Side-chain preferences of a nanobody against a HicB family protein

The target, a bacterial putative RNase H-like nuclease of the HicB family, poses a mixed chemical problem. Its site combines an exposed strand edge, which offers backbone hydrogen bonds, with nonpolar helix surface and scattered acidic side chains. A binder must accommodate all three.

Target sequence: MKGYVVVFEGDEASGYSAYSPDLPGVIAAGDTRGETEQLMWEAMIEHVAALREMGESVPEPATCADATVVDISAA

Starting nanobody: QVQLVESGGGVVQTGDSLMLSCTVSGHISRFAVYGWFRQTPRKQREFVAAISNIGDITIYGNSVKGRFTVSRDNAKNMVYLRMNSLKPEDTAVYFCAVEEGRRLLFFLPENYNYWGQGTQVTVSS

Computed backbone of the complex, before any changes:
């Protein structure tokens, strides 16, 4: 599978932000998770297009991501 | 009314190190990117380095990667550029800039909303 991992942070009260480990130099921010996802999609496309126009290499997707919840309250 | 003031420029010799500071005043969204750009009289502004407000994500221009480090101190509202192993081709006016918005593209100068007046760095042979 060839895709860029996007990490979303935040909540409804403080807003959301997004970044991609394999595409440093672009982030998005929005009021909702869905808005932020759309903004990040648009920003990543714009970022990659700008890199290509400047003759820069576009980083390949390389990060695999997983998430788990670790409960340390019982320690 | 965001204001940016650069300091720390000067004349140094090839191989020296120098640290630039940028004092940021006014209200800045937590969704912001702080950038350093440089310019000589005959060229467009060149991207040097940037750091995001969230996540402290950094990116560097190819000509300075490995030699320059961008950092910030949020408590002091300061952004820094540490420049090591300076070369004559690093001679330029260095500008601090801030980008705020919903889509933050670190290396594009046209996306930055606020700019400082610049500080001269001159590297002698």
């Amino acid at each position: 599978m060839k895709g860029y991992v996007v990490v979303f942070e935040g909540d409804e009260a403080s807003g959301y932000s997004a970044y991609s480990p394999d595409l440093p130099g672009v982030i998005a921010a929005g009021d909702t998770r869905g808005e932020t996802e759309q903004l990040m999609w648009e920003a990543m496309i714009e970022h990659v297009a700008a890199l290509r126009e400047m003759g820069e290499s576009v980083p390949e997707p390389a990060t695999c991501a997983d998430a788990t919840v670790v409960d340390i309250s019982a320690a | 009314q965001v204001q940016l003031v650069e300091s720390g420029g000067g004349v140094v010799q090839t191989g020296d190190s120098l640290m630039l500071s940028c004092t940021v005043s006014g209200h800045i969204s937590r969704f912001a990117v702080y950038g350093w750009f440089r310019q000589t009289p005959r060229k467009q502004r060149e991207f040097v380095a940037a750091i995001s407000n969230i996540g402290d994500i950094t990116i560097y221009g190819n000509s300075v990667k490995g030699r320059f480090t961008v950092s910030r101190d949020n408590a002091k509202n300061m952004v820094y550029l540490r420049m090591n192993s300076l070369k004559p081709e690093d001679t330029a006016v260095y500008f601090c800039a801030v980008e705020e918005g919903r889509r933050l593209l670190f290396f594009l100068p046209e996306n930055y909303n606020y700019w400082g007046q610049g500080t001269q760095v001159t590297v002698s042979s």

All structures and changes in binding described here are computed, not measured. Numbering is sequential along each chain and follows no antibody scheme. Initially, CDR3 residues R102, L104 and F106 form backbone hydrogen bonds with target A29, I27 and G25, respectively. Each mutant is made from and compared with the template, the best design so far. Residues belong to the nanobody unless assigned to the target.

When R to I at position 103 is applied, binding is predicted to strengthen. This CDR3 arginine lies against target L39 and A43 and forms a salt bridge with target E46. Isoleucine gives up the bridge but keeps both nonpolar contacts, suggesting that fit to this helix patch matters more than charge pairing. The mutant becomes the template.

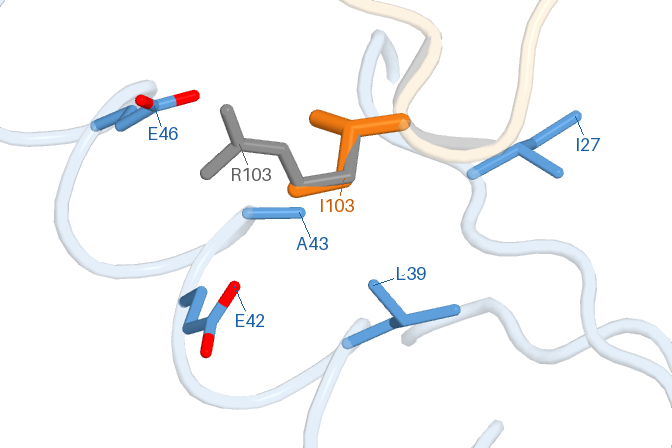
R to I at position 103 near target L39, A43 and E46, with the old side chain gray, the new one orange and target residues blue. Here and below, any dashes link polar atoms that lie close in one sampled model; the text counts only contacts that most of the models share.

Combining F to L at position 106 with N to K at position 111, both in CDR3, is likely an improvement. Leucine retains the backbone bond to target G25 and contact with target I27, but leaves target V26. Lysine grazes target E46, where asparagine has no steady contact, and may add weak electrostatic attraction. Their contributions cannot be separated, and both are carried forward.

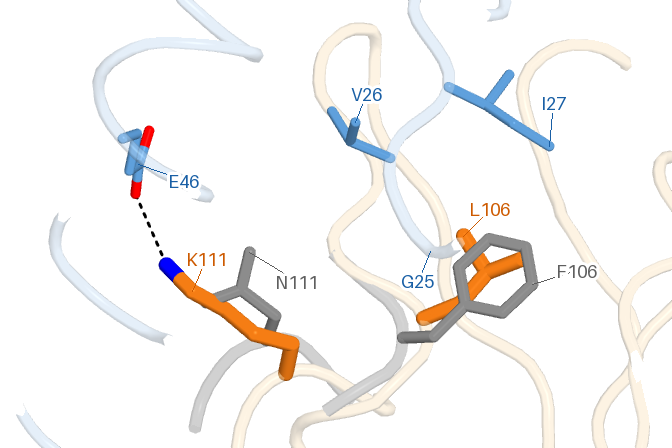
F to L at position 106 and N to K at position 111, with target G25, V26, I27 and E46.

G to L at position 55 with I to L at position 103 lowers predicted affinity sharply. In CDR2, L55 rests against target E9 and S17, which glycine only brushes. L103 keeps target A43 but trades target L39 for E42. Both leucines thus meet acidic groups, plausibly a poor match. The template stands.

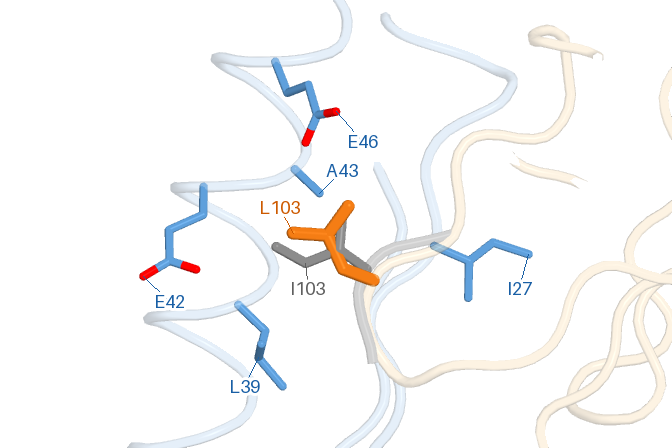
I to L at position 103, with target L39, E42 and A43.

Swapped into the template, I to D at position 103 severely impairs predicted binding and is discarded. The mutant cannot be placed reliably on the target. A carboxylate probably suits neither the nonpolar target L39 and A43 nor the neighboring target E42 and E46.

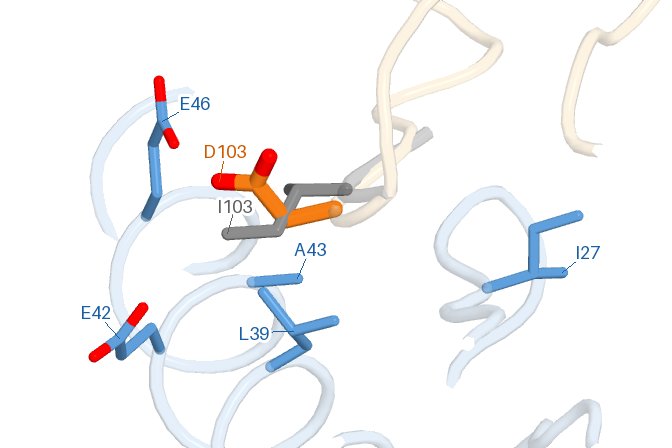
I to D at position 103, with target L39, E42, A43 and E46.

With R to K at position 102 and L to I at position 104, the modelled interaction is badly undermined, and neither is kept. K102 preserves the backbone bond to target A29, the salt bridge with target E35 and contact with target L39. I104 still bonds to and lies against target I27. These unchanged contacts do not explain the loss.

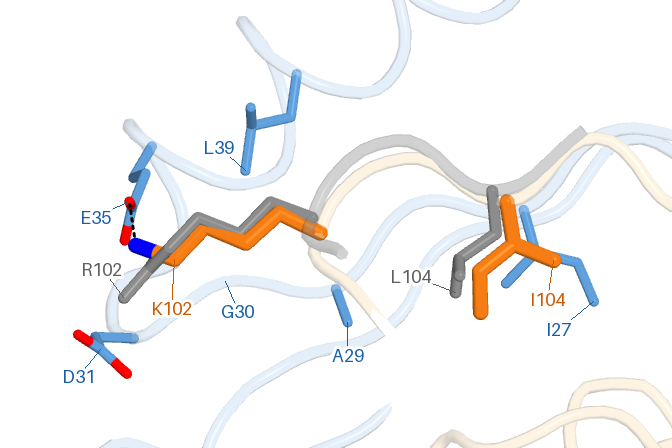
R to K at position 102 and L to I at position 104, with target I27, A29, E35 and L39.

For predicted binding, R to Y at position 102 is strongly detrimental and is dropped. Tyrosine keeps the backbone bond and adds contact with target A29, but loses the salt bridge to target E35. That bridge may matter, although the preceding mutant shows that keeping it is no guarantee.

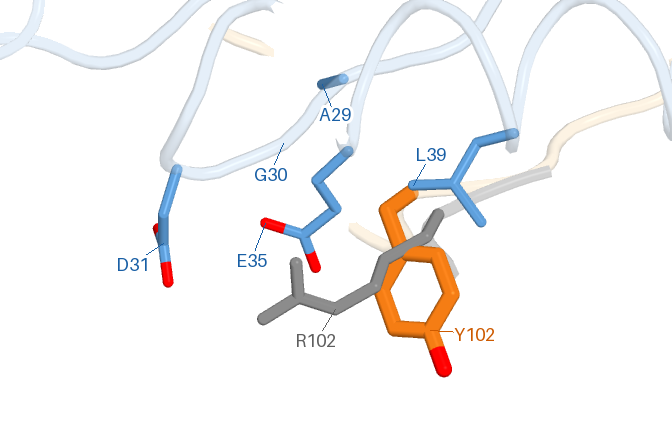
R to Y at position 102, with target A29, E35 and L39.

When R to K at position 30 and L to K at position 106 are applied, binding should weaken greatly, so the template stays. No reliable pose emerges. In the template, R30 of CDR1 bonds to the target S14 backbone and pairs with target D31, while L106 covers target G25 and I27. Shortening the first or charging the second could be responsible.

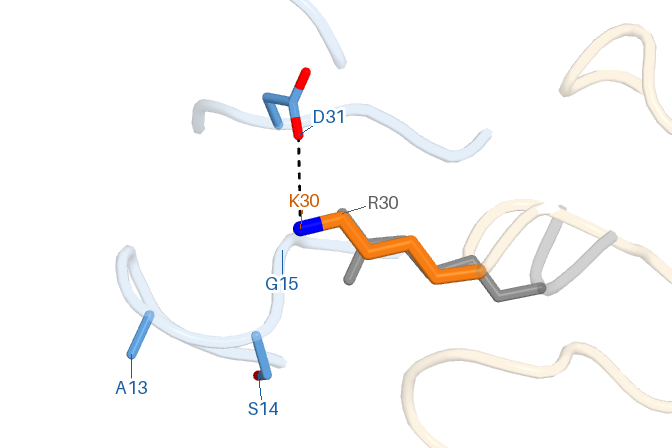
R to K at position 30, with target S14, G15 and D31.

V to I at position 33 with S to F at position 52 is likely a major setback and is not retained. I33 in CDR1, like valine, only skims target I27. F52 in CDR2 replaces a marginal serine contact with a ring against target S17 and I27. The added bulk may crowd the strands, but neither mutation is isolated.

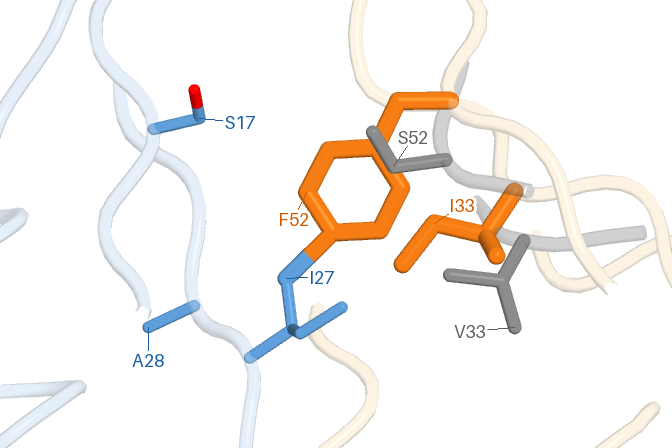
V to I at position 33 and S to F at position 52, with target S17 and I27.

R to K at position 30 with F to Y at position 31 leaves predicted affinity about level, and the template remains. K30 loses arginine's hydrogen bond and salt bridge. Y31 keeps target A29, reaches target G30 and hydrogen-bonds to target D31, perhaps compensating. Because K30 is tolerated here, K106 is the likelier cause of the earlier loss.

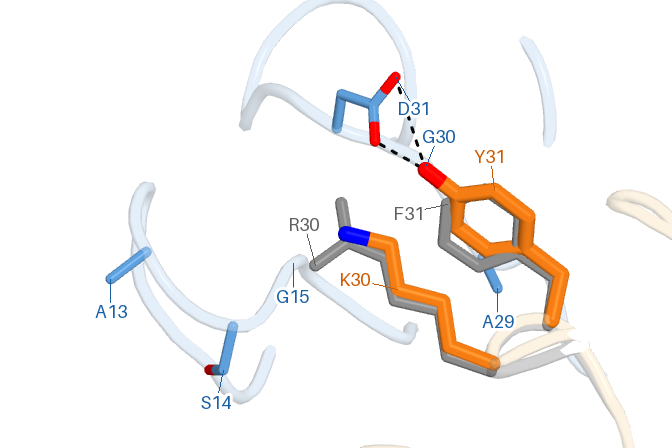
R to K at position 30 and F to Y at position 31, with target S14, A29, G30 and D31.

Introduced together, I to V at position 54 and F to M at position 107 boost predicted binding. Valine in CDR2 touches target S17, Y19 and I27, where isoleucine meets only S17. Methionine in CDR3 leaves target P24, G25 and H47 for target L51. L106 and L108 regain target V26 and A50, respectively, so the slimmer pair may let the loops settle differently. Both enter the template.

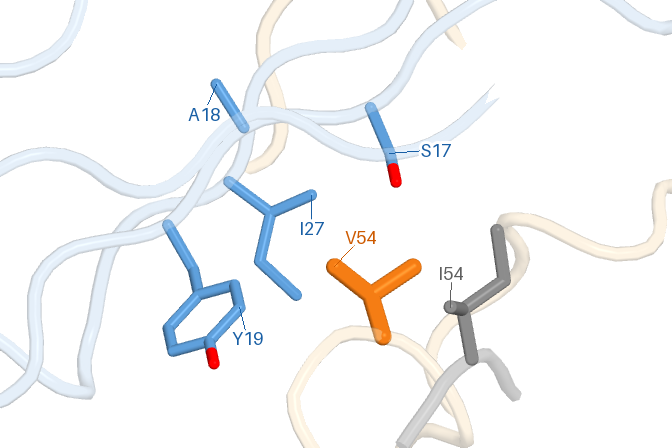
I to V at position 54, with the old binder laid onto the new pose, beside target S17, Y19 and I27.

With G to R at position 55, the modelled interaction is essentially undisturbed. Arginine reaches target E9 and Y19, which glycine hardly contacts, and forms a salt bridge with E9. However, V54 loses target Y19, I57 loses target I27 and R30 loses a hydrogen bond to target S14, possibly cancelling the gain. Glycine stays.

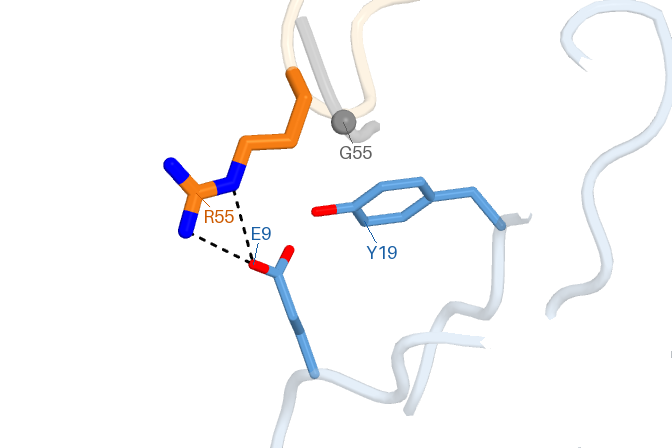
G to R at position 55, with target E9 and Y19.

For predicted binding, V to A at position 33 with G to E at position 55 is detrimental. Alanine gives up a light contact with target I27. Glutamate meets target Y19 but lies close to target E9, where repulsion is plausible, and R30 loses its bonds to target S14 and G15. Neither mutation is kept.

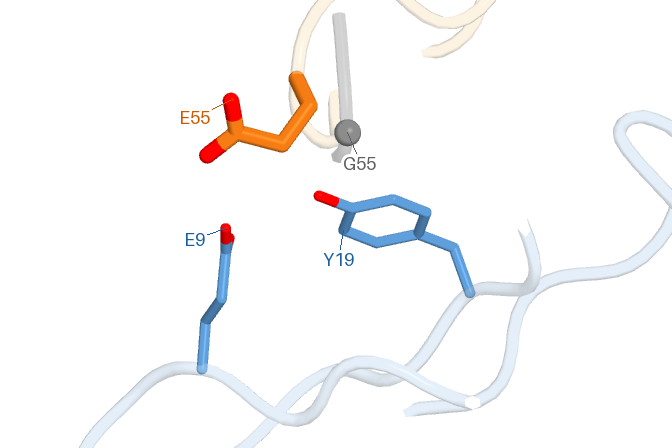
G to E at position 55, with target E9 and Y19.

When I to T at position 59 and L to Y at position 108 are applied, binding should weaken substantially, and both are set aside. T59 in CDR2 still touches target P24. Y108 in CDR3 keeps target A50, adds target M54 and hydrogen-bonds to target H47. Meanwhile, R30 and F31 lose contacts with the target S14–G15 loop, so local gains may cost fit elsewhere.

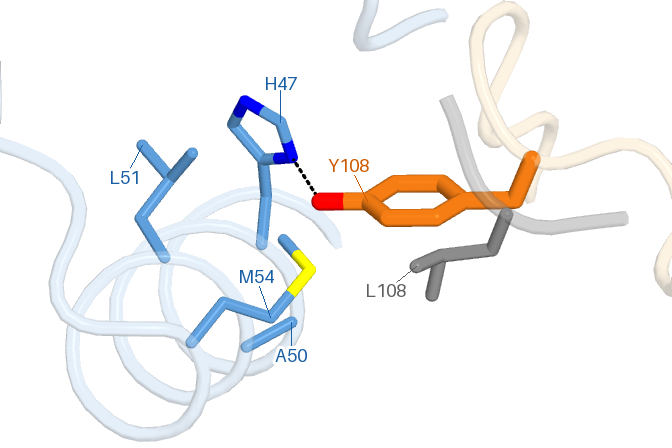
L to Y at position 108, with target H47, A50 and M54.

I to L at position 103, alone, is likely a setback, and isoleucine stays. Leucine again exchanges target L39 for E42 while keeping target A43. Since the residues are isomers, shape appears decisive: branching at the beta carbon may direct isoleucine toward the nonpolar patch.

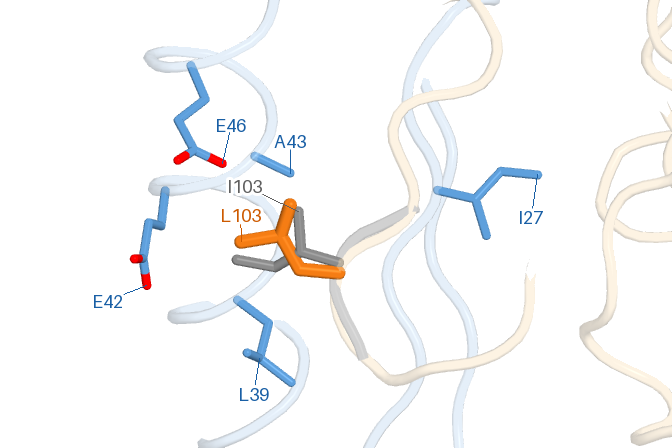
I to L at position 103, with target L39, E42 and A43.

V to K at position 33 lowers predicted affinity steeply and is rejected. Lysine presses against target I27, which valine merely brushes, probably leaving a charge in nonpolar surroundings. R30 also loses its bonds to target S14 and G15. New salt bridges from R102 to target D31 and from K111 to target E46 apparently do not compensate.

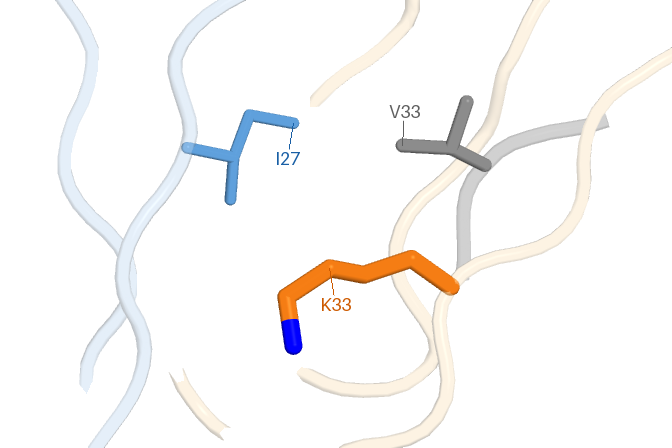
V to K at position 33, with target I27.

Swapped into the template, G to D at position 55 and L to V at position 106 greatly impair predicted binding, and neither is adopted. Aspartate hydrogen-bonds to target S17 but approaches the like-charged target E9. Valine keeps the backbone bond to target G25 but no longer reaches target V26. Repulsion, reduced coverage or both may contribute.

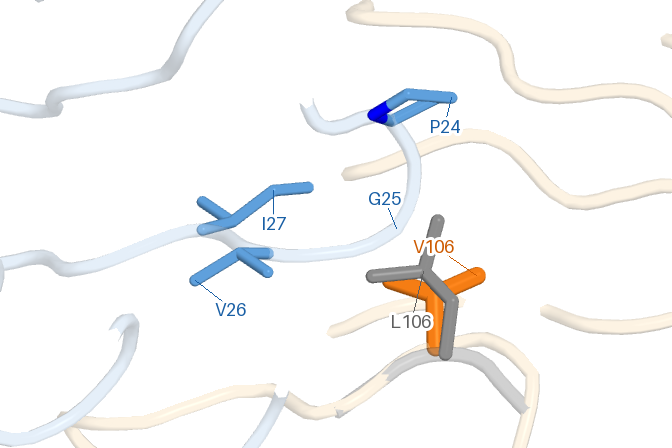
L to V at position 106, with target G25, V26 and I27.

With I to M at position 57 and L to W at position 104, the modelled interaction is heavily undermined, and the template is unchanged. M57 in CDR2 trades target Y19 for P24. W104 keeps its backbone bond to target I27 and spreads over target A28 and A29. F31 and L106 lose target G15 and V26, respectively, which may reflect crowding by the indole.

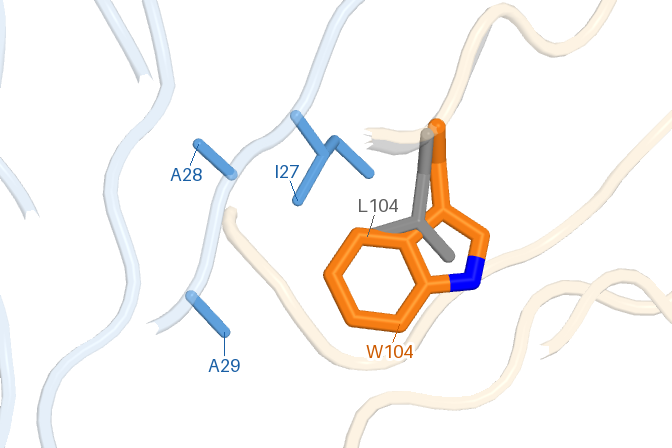
L to W at position 104, with target I27, A28 and A29.

The best design carries I103, L106, K111, V54 and M107. It is predicted to bind far better than the starting nanobody, with a confidently modelled interface.

Final nanobody: QVQLVESGGGVVQTGDSLMLSCTVSGHISRFAVYGWFRQTPRKQREFVAAISNVGDITIYGNSVKGRFTVSRDNAKNMVYLRMNSLKPEDTAVYFCAVEEGRILLLMLPEKYNYWGQGTQVTVSS

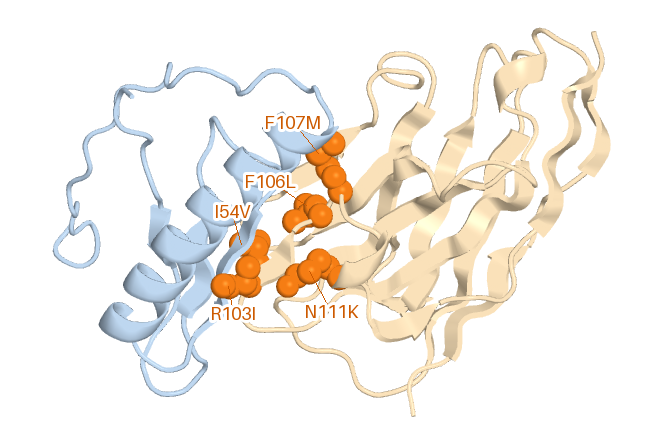
The final complex, with the target pale blue, the binder pale orange and side chains that differ from the start as orange spheres.

The predictions favor a CDR3 that pairs with the target's strand edge through the backbone at positions 102, 104 and 106. They favor arginine at 102 for target E35, isoleucine at 103 for target L39 and A43, and leucine at 104 and 106 over the strand. L105, M107 and L108 supply aliphatic cover for the target helix around H47, L51 and A50. Compact nonpolar V54, I57 and I59 cover target Y19, I27 and P24, while R30 and F31 engage the region around target S14 and G15. Several of these preferences rest on paired mutations and remain tentative.

The predictions disfavor aspartate or leucine at 103, tyrosine at 102 and lysine at 33. Less certainly, they disfavor acids at 55, lysine at 106 and large rings at 52, 104 or 108. Overall, they favor close nonpolar fit around the paired backbone over added bulk or extra salt bridges.